# Minibinder substitutions against a DUF2634 domain-containing protein

The target is a DUF2634 domain-containing protein from Myxococcota.

Target sequence: MSDSLGTDLKVEFFANGGADIAWGSGGPVTTTGLATLEQALILRLIISRGDLEELGHPRYGSQVKELIGEPLDRQNLELLRRYARQALKEDPRVEEVSSIVVRPRRSPPGVVELEATVVASTGDTLSLGVSVDLG

Starting binder: RSIFDRLSEEADAVVYESAERLRRGGGSSEKQRRAAAILLKVSPAFRVLFEELPEEDRRAILAAL

Folding the sequences together gives this model.
């Protein structure tokens, strides 16, 4: 069931917030299943919608960066949740976005922690988190 | 064996298709290079696929960073 979500190059995430490809003796390491979906969904949240238009993907990404410089009030946090949901639902492997929680970070100001829980096409539940700098 | 041959097209269609479009195109537009630069910054998978691109395309994309 997890194999139906495809195969991708394995990404390792570091404590400093960075990420890189995992390397093995034969070159880049691959991964399958929910890890492939998690990596793709993070990318959909951090790329701005429209940025990949000239590569054939005009709707890939999110509108979350339209909130840069805006106050992190209740209305804008609700809009952030909506933009994140829209971006995640665009992935054909996402059956449902069951929750999105946004938490403004006190330090540094302007950063919001976003946690999403989705149901994959396989029926599995996946939770992912990303920090979005809106300041 | 090429990294493109080892990846399932179903796994990460956008990143893979983006790299393949640049590889097949025989050149890149300014807007395509800017999009590739965005992918370089945020997608570790794209960084690996980037190394399979022709040298002139790689240089132009790096210049767009």
């Amino acid at each position: 069931m997890s194999d139906s979500l495809g195969t991708d190059l394995k990404v390792e995430f570091f404590a400093n917030g960075g990420a890189d490809i995992a390397w093995g003796s034969g070159g880049p390491v691959t991964t399958t299943g929910l890890a492939t979906l998690e990596q793709a969904l993070i990318l959909r949240l951090i790329i701005s919608r429209g940025d990949l238009e000239e590569l054939g993907h005009p709707r890939y990404g999110s509108q979350v960066k339209e909130l840069i410089g805006e106050p992190l009030d209740r209305q804008n946090l609700e809009l952030l949740r909506r933009y994140a949901r829209q971006a995640l639902k665009e992935d054909p492997r996402v059956e449902e976005v069951s929750s999105i929680v946004v938490r403004p970070r006190r330090s540094p100001p302007g950063v919001v922690e976003l946690e999403a829980t989705v149901v994959a096409s396989t029926g599995d539940t996946l939770s992912l988190g990303v920090s979005v700098d809106l300041g | 064996r090429s990294i493109f041959d080892r990846l399932s097209e179903e796994a990460d269609a956008v990143v893979y298709e983006s790299a393949e479009r640049l590889r097949r195109g025989g050149g890149s537009s300014e807007k395509q290079r800017r999009a590739a630069a965005i992918l370089l910054k945020v997608s570790p998978a794209f960084r690996v696929l980037f190394e399979e691109l022709p040298e002139e395309d790689r240089r132009a994309i790096l210049a767009a960073l």

All structures and outcomes here are model predictions, not experimental results.

## Helix 3 and the loop after helix 1

Binder Ala35, in helix 3, rests against target Leu52 and Leu55. Would you estimate that A35V improves, impairs or maintains binding?

Prediction: Likely impairs. The mutant has no reliable docking pose, perhaps because branched valine needs more room than the two leucines leave. The starting binder remains the template, the design on which each mutant is built.

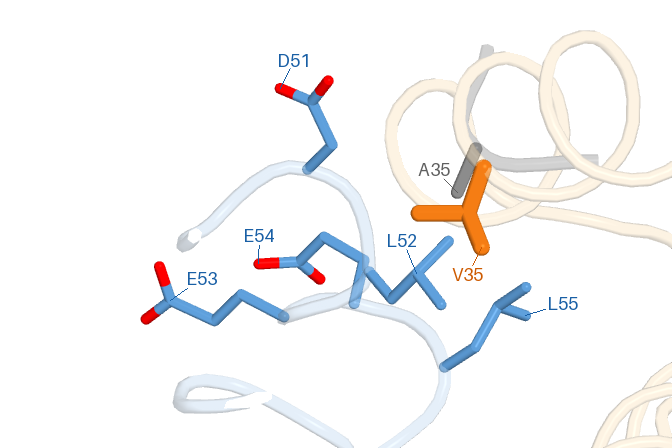
A35V near target Leu52 and Leu55, with the old side chain gray, the new one orange and target residues blue. The close-ups each come from a single predicted structure, whose polar contacts are dashed; the text counts only contacts that most of the models share.

Binder Glu10, in helix 1, grazes target Leu5 and Arg93, while Ala11 in the following loop lies against target Thr7 and Asp8. What does E10S + A11S do to affinity?

Prediction: Raises it, and this mutant becomes the template. Ser10 hydrogen-bonds to target Asp8 and the Thr7 backbone. Ser11 bonds to target Arg93 and the Leu5 backbone, and contacts Gly6. Small hydroxyl groups seem to suit this polar patch, though neither substitution can be credited alone.

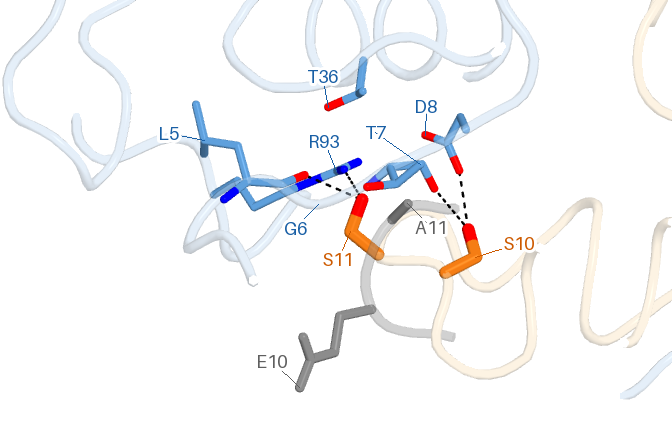
E10S + A11S among target Leu5, Gly6, Thr7, Asp8 and Arg93.

Binder Arg6, in helix 1, hydrogen-bonds to the target Pro28 backbone, Ser10 bonds to target Thr7 and Asp8, and Val14 in helix 2 leans on target His57 and Tyr60. Does R6V + S10D + V14A bind worse than the template?

Prediction: Yes, far worse, with no dependable pose. Asp10 could repel target Asp8, and Ala14 may leave the two rings poorly covered.

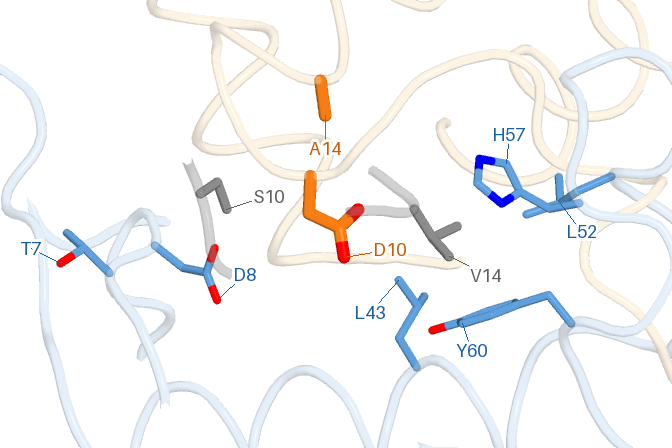
S10D and V14A with target Thr7, Asp8, His57 and Tyr60.

Binder Asp12, in the first loop, touches target Ala40 and sits near the like-charged Asp8. Binder Ala35 meets target Leu52 and Leu55. Is D12K + A35T likely to improve, impair or maintain binding?

Prediction: Likely impairs, severely, and the pose is uncertain. Threonine may crowd position 35 as valine seems to, and lysine brings a positive charge near target Arg93.

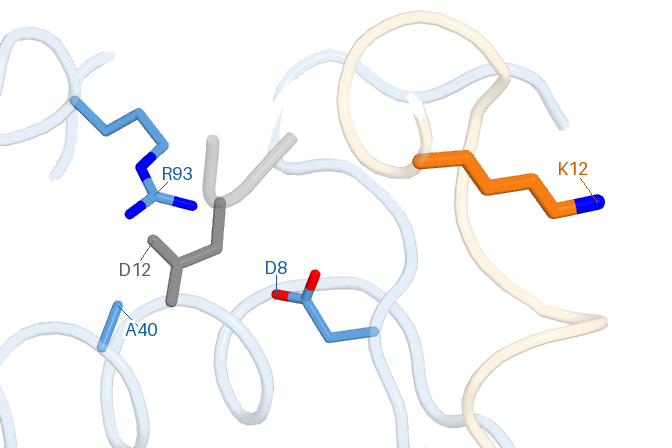
D12K near target Asp8, Ala40 and Arg93.

Binder Ser11 bonds to target Leu5 and Arg93. In helix 2, Ala13 has no steady partner and Glu17 contacts target His57. How does S11M + A13F + E17K affect affinity?

Prediction: Lowers it sharply, leaving no convincing pose. Two bulkier side chains and a charge reversal arrive together, so the cause cannot be singled out.

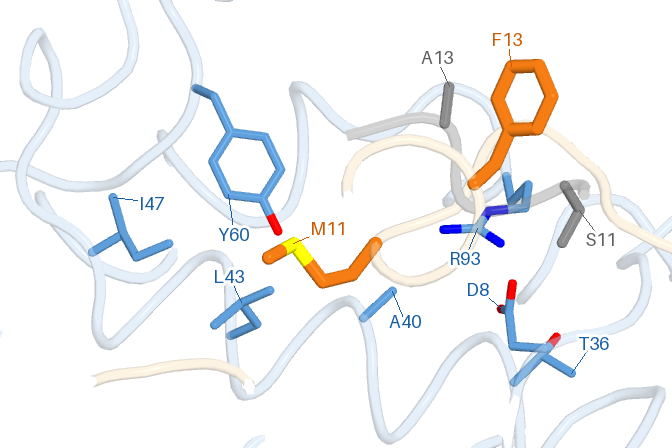
S11M and A13F with target Asp8, Thr36, Ala40, Tyr60 and Arg93.

## Position 6 and the contacts of helices 2 to 4

Binder Arg6 bonds to the target Pro28 backbone, while Asp57 in helix 5 makes no lasting contact. Is R6E + D57E a weaker binder than the template?

Prediction: No, they are comparable, and the template stays. Neither glutamate engages the target, and binder Ser10 loses its bond to target Asp8. That bond and the Arg6 bond both appear dispensable.

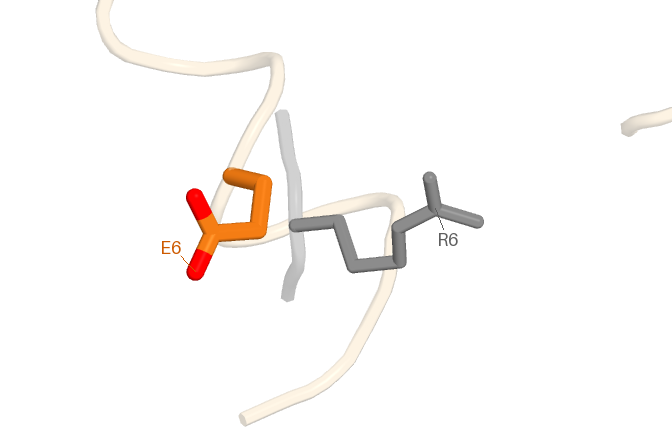
R6E, with no target residue close enough to draw.

Binder Arg6 reaches target Pro28, and Ala13 has no regular contact. Arg21, in helix 2, lies against target Leu55 and hydrogen-bonds to its backbone. Would R6T + A13Q + R21Y improve, impair or maintain binding?

Prediction: Likely impairs. Thr6 only brushes target Thr30, and Gln13 finds no partner. Tyr21 still contacts target Leu55 but lacks the backbone bond, a plausible cause given that Arg6 can be spared.

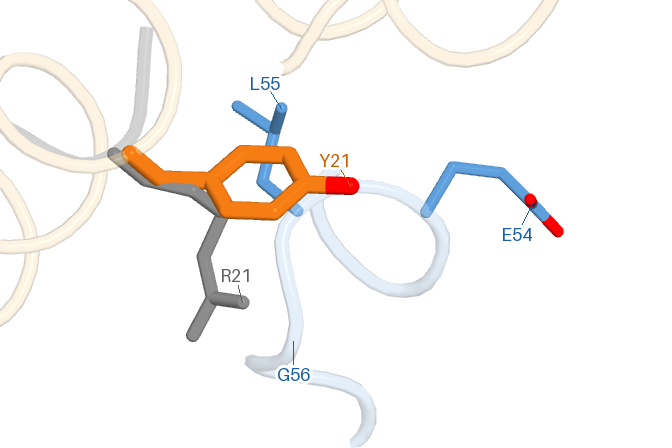
R21Y beside target Glu54, Leu55 and Gly56.

Binder Arg6 bonds to target Pro28, and Ile38 in helix 3 rests on target Asp51. What does R6D + I38A do to affinity?

Prediction: Lowers it greatly. Asp6 has no steady contact, and Ala38 hardly reaches target Asp51. Since an acidic residue is tolerated at position 6 in R6E + D57E, suspicion falls on the shortened side chain at 38.

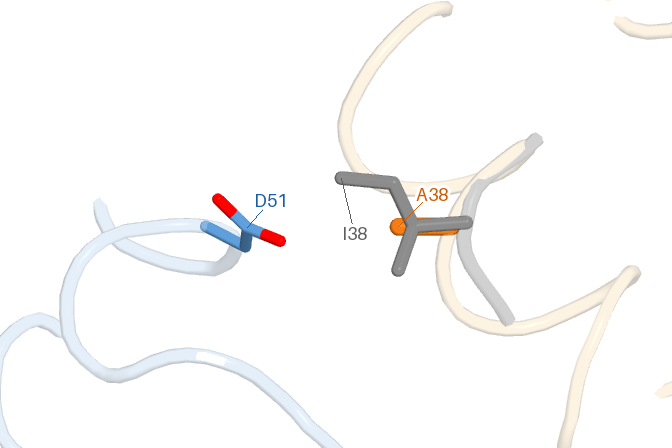
I38A next to target Asp51.

In helix 3, binder Ala36 skims target Leu55 and Ile38 meets target Asp51. Pro44, in helix 4, nestles among target Val11, Ala19, Asp20 and Ile21. Is A36Q + I38F + P44I worse at binding than the template?

Prediction: Yes, much worse, with no trustworthy pose. All three side chains grow and may crowd the interface, and losing proline's rigid ring could alter the start of helix 4.

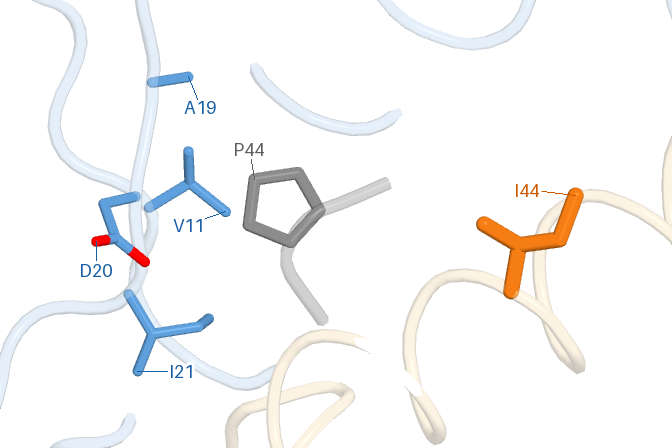
P44I among target Val11, Ala19, Asp20 and Ile21.

Binder Tyr16, in helix 2, lies against target Asp8 and hydrogen-bonds to the Leu9 backbone. Do you expect Y16R to improve, impair or maintain binding?

Prediction: Likely impairs, heavily, and no pose is well supported. In this template's arrangement, flexible arginine probably cannot replace the way tyrosine's ring and hydroxyl fit the target strand.

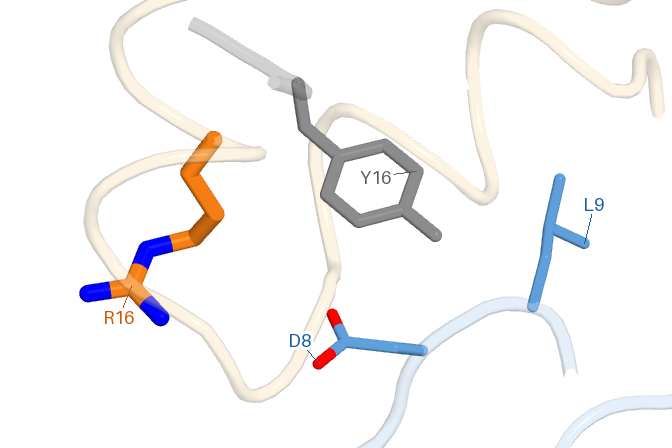
Y16R beside target Asp8 and Leu9.

## The first loop and the face toward target Leu55

Binder Ser11 bonds to target Leu5 and Arg93 and touches Gly6. Binder Gly27, in a loop, and Asp57 have no stable contacts. What happens to affinity with S11V + G27K + D57E?

Prediction: It rises, making this the new template. The pose shifts: Val11 just grazes target Thr36, while Lys27 and Glu57 remain unengaged. Binder Ser10 trades its bond to target Asp8 for a backbone hydrogen bond with Thr36. Binder Ile3 and Leu7 leave target Leu9, and Asp12 nears the like-charged target Asp91. These contacts do not readily explain the gain.

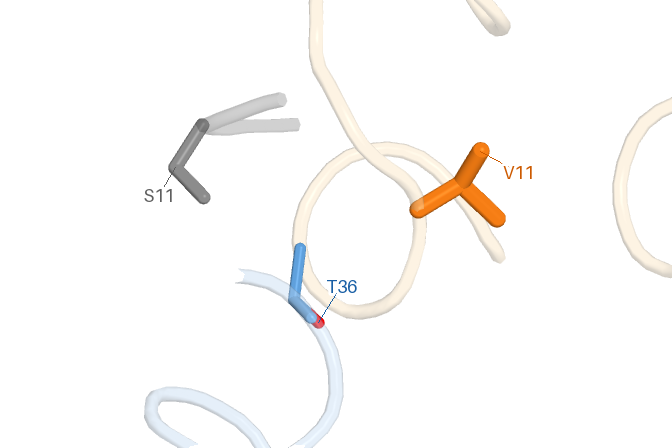
S11V near target Thr36.

Binder Asp12 now forms a salt bridge with target Arg93, bonds to Tyr60 and touches Ala40. Binder Gln32, in helix 3, contacts target Glu54 and Leu55 and bonds to the Glu54 backbone. Pro44 only skims target Val11. Does D12S + Q32Y + P44W bind worse than the template?

Prediction: Yes, far worse, with no credible pose. Serine cannot form the salt bridge, and the two new aromatic side chains may not fit.

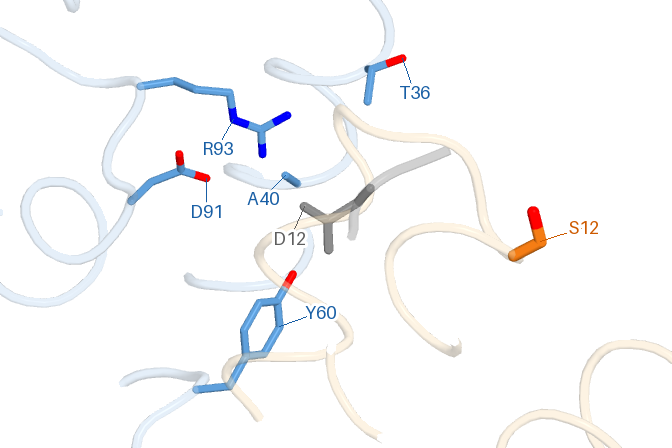
D12S with target Ala40, Tyr60, Asp91 and Arg93.

Binder Leu22, in helix 2, contacts target Leu55. In helix 3, Ile38 meets target Asp51 and Leu39 meets target Leu52. Is L22I + I38S + L39W likely to improve, impair or maintain binding?

Prediction: Likely impairs, by a wide margin, and docking is uncertain. Tryptophan may overfill the space beside target Leu52, while serine removes nonpolar surface at 38.

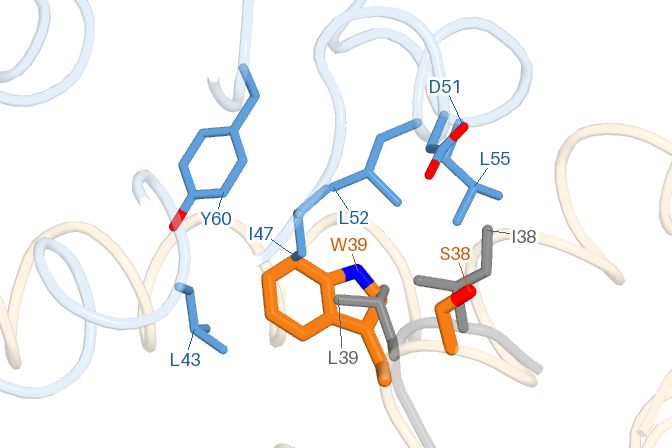
I38S and L39W near target Ile47, Asp51, Leu52 and Leu55.

Binder Ala35 sits against target Leu52 and Leu55, and Pro44 lightly touches target Val11. What does A35G + P44E do to affinity?

Prediction: Lowers it steeply, without a reliable pose. Glycine removes the methyl group between the leucines and can loosen a helix, though the charge added at 44 may also contribute.

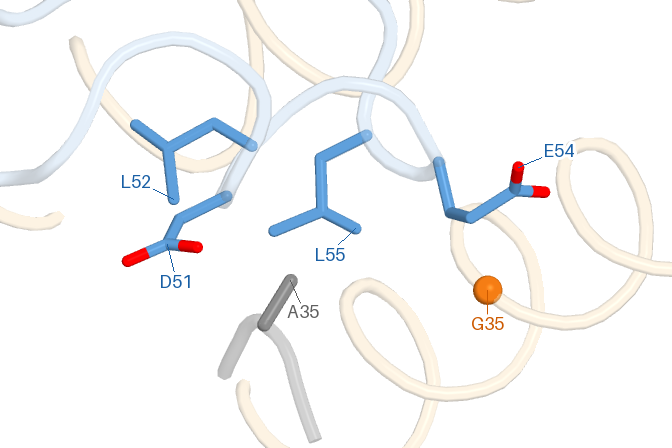
A35G beside target Leu52 and Leu55.

## Helix 1 and the contacts near target Ile47 and His57

Binder Ile3, in helix 1, has no steady target contact in this template. Is I3A worse at binding?

Prediction: No, it is better, and it becomes the template. Ala3 has no partner either, but the pose shifts. The effect is presumably indirect, as no contact at this position explains it.

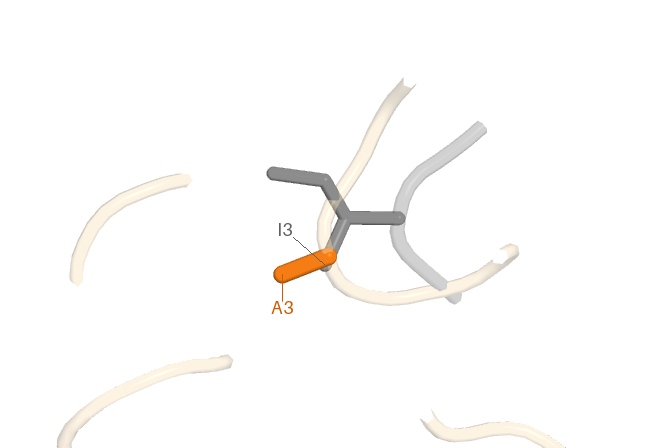
I3A, with no target residue within drawing range.

Binder Tyr16 now lacks a steady contact, as does Ser29 in a loop, while Ile38 rests on target Asp51. Would Y16R + S29T + I38T improve, impair or maintain binding?

Prediction: Likely improves, and all three carry forward into the template. The pose shifts again. Thr38 contacts target Ile47, while Arg16 and Thr29 stay free. Binder Leu7 gains target Pro28, Ser10 pairs backbone to backbone with target Asp8 and Leu9, and Asp12 moves away from target Ala40 and Asp91.

The backbone pairing may help, but no single substitution earns the credit. Y16R is probably tolerated this time because tyrosine has already lost its contacts.

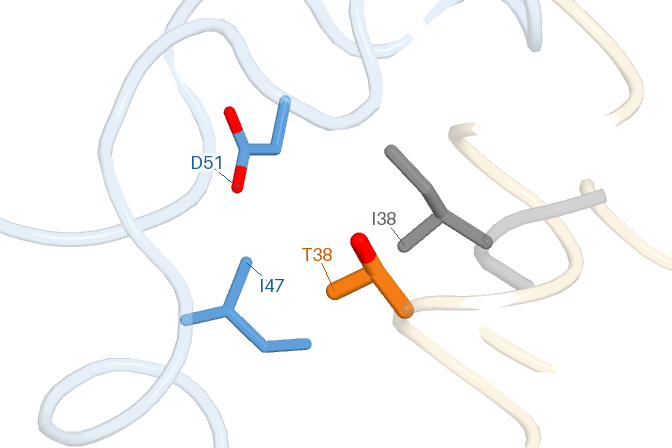
I38T with target Ile47 and Asp51.

Binder Glu17 touches and hydrogen-bonds to target His57, and Arg47 in helix 4 bonds to the target Ala19 backbone. How does E17D + R47W affect affinity?

Prediction: It holds about steady, and the template is kept. Asp17 preserves both interactions with target His57, so the shorter acid seems sufficient. Trp47 makes no lasting contact, suggesting that the Arg47 bond is optional.

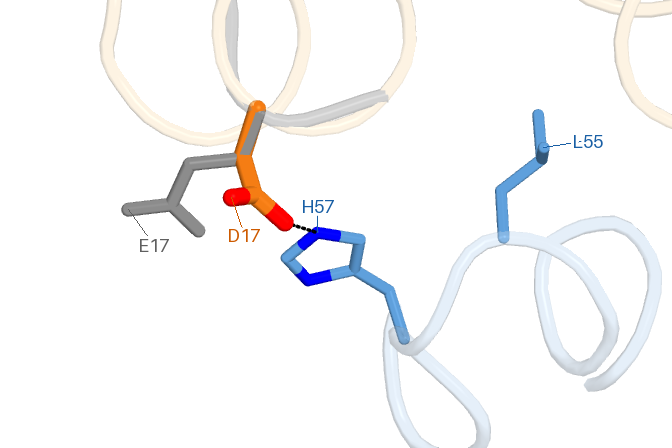
E17D near target Leu55 and His57.

Binder Thr38 contacts target Ile47, and binder Arg47 bonds to target Ala19. Is T38S + R47L a weaker binder than the template?

Prediction: Yes, much weaker, with no dependable pose. Because the Arg47 bond appears optional, the loss of threonine's methyl group is the likelier cause, although leucine could do its own harm.

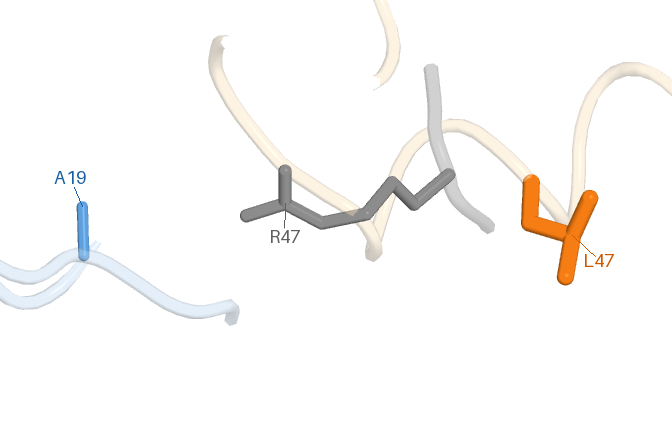
R47L beside target Ala19.

Binder Val11 now lies against target Leu9, Glu17 bonds to target His57, and Ser18 in helix 2 touches target Leu55. Do you expect V11S + E17V + S18A to improve, impair or maintain binding?

Prediction: Likely impairs, greatly, and the pose is uncertain. Val17 cannot supply a side-chain hydrogen bond. Serine at 11, acceptable in an earlier pose, may now offer target Leu9 too little nonpolar surface.

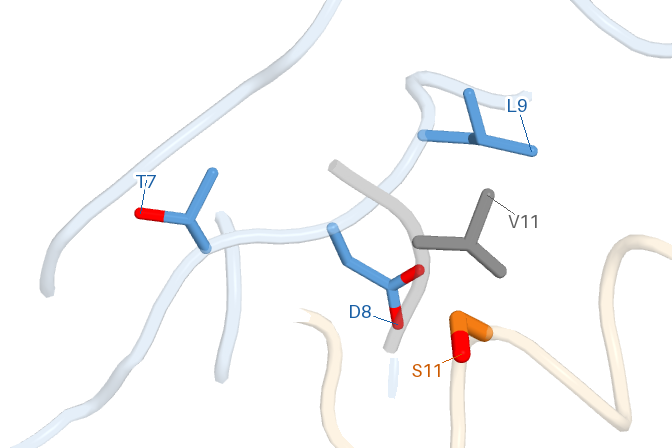
V11S near target Thr7, Asp8 and Leu9.

## What the target wants

The best design carries I3A + E10S + A11V + Y16R + G27K + S29T + I38T + D57E. Its interface is modelled with confidence, and it is predicted to bind far better than the starting binder.

Final binder: RSAFDRLSESVDAVVRESAERLRRGGKSTEKQRRAAATLLKVSPAFRVLFEELPEEERRAILAAL

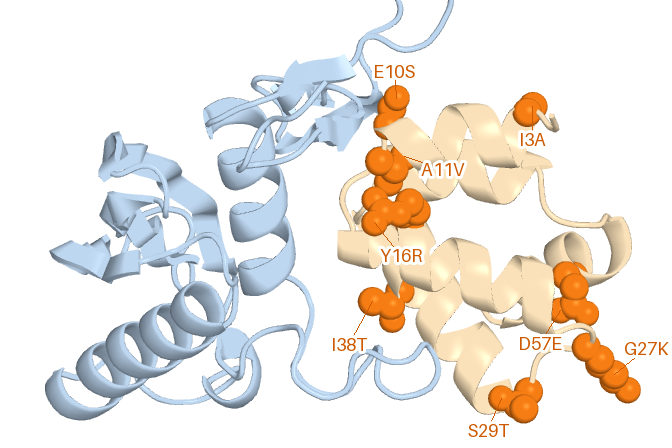
The final complex, with the target pale blue, the binder pale orange and side chains changed from the start shown as orange spheres.

The predictions favor a snug, largely nonpolar face against target Leu43, Ile46, Ile47, Leu52 and Leu55, supplied by binder Leu22, Ala35, Leu39 and Val42. Position 35 appears to need alanine's small size, and 38 does best with a medium, branched residue such as threonine or isoleucine.

Along the target's strands, they favor binder Ser10 and Asp12 making backbone bonds with target residues 7 to 9. Val11, Ala45 and Val48 cover target Leu9, and compact Pro44 sits by target Val11 and Ile21.

Around the edges, they favor binder Asp12 opposite target Arg93, Val14 against target His57 and Tyr60, an acid at 17 for target His57, and Arg21 and Gln32 bonding to the target backbone at Leu55 and Glu54.

They disfavor added bulk at 35, 39 and 44, alanine or serine at 38, and loss of the acids at 12 or 17, though most of this evidence comes from combined substitutions. Because the pose can shift, a substitution is best judged against the contacts of the current template.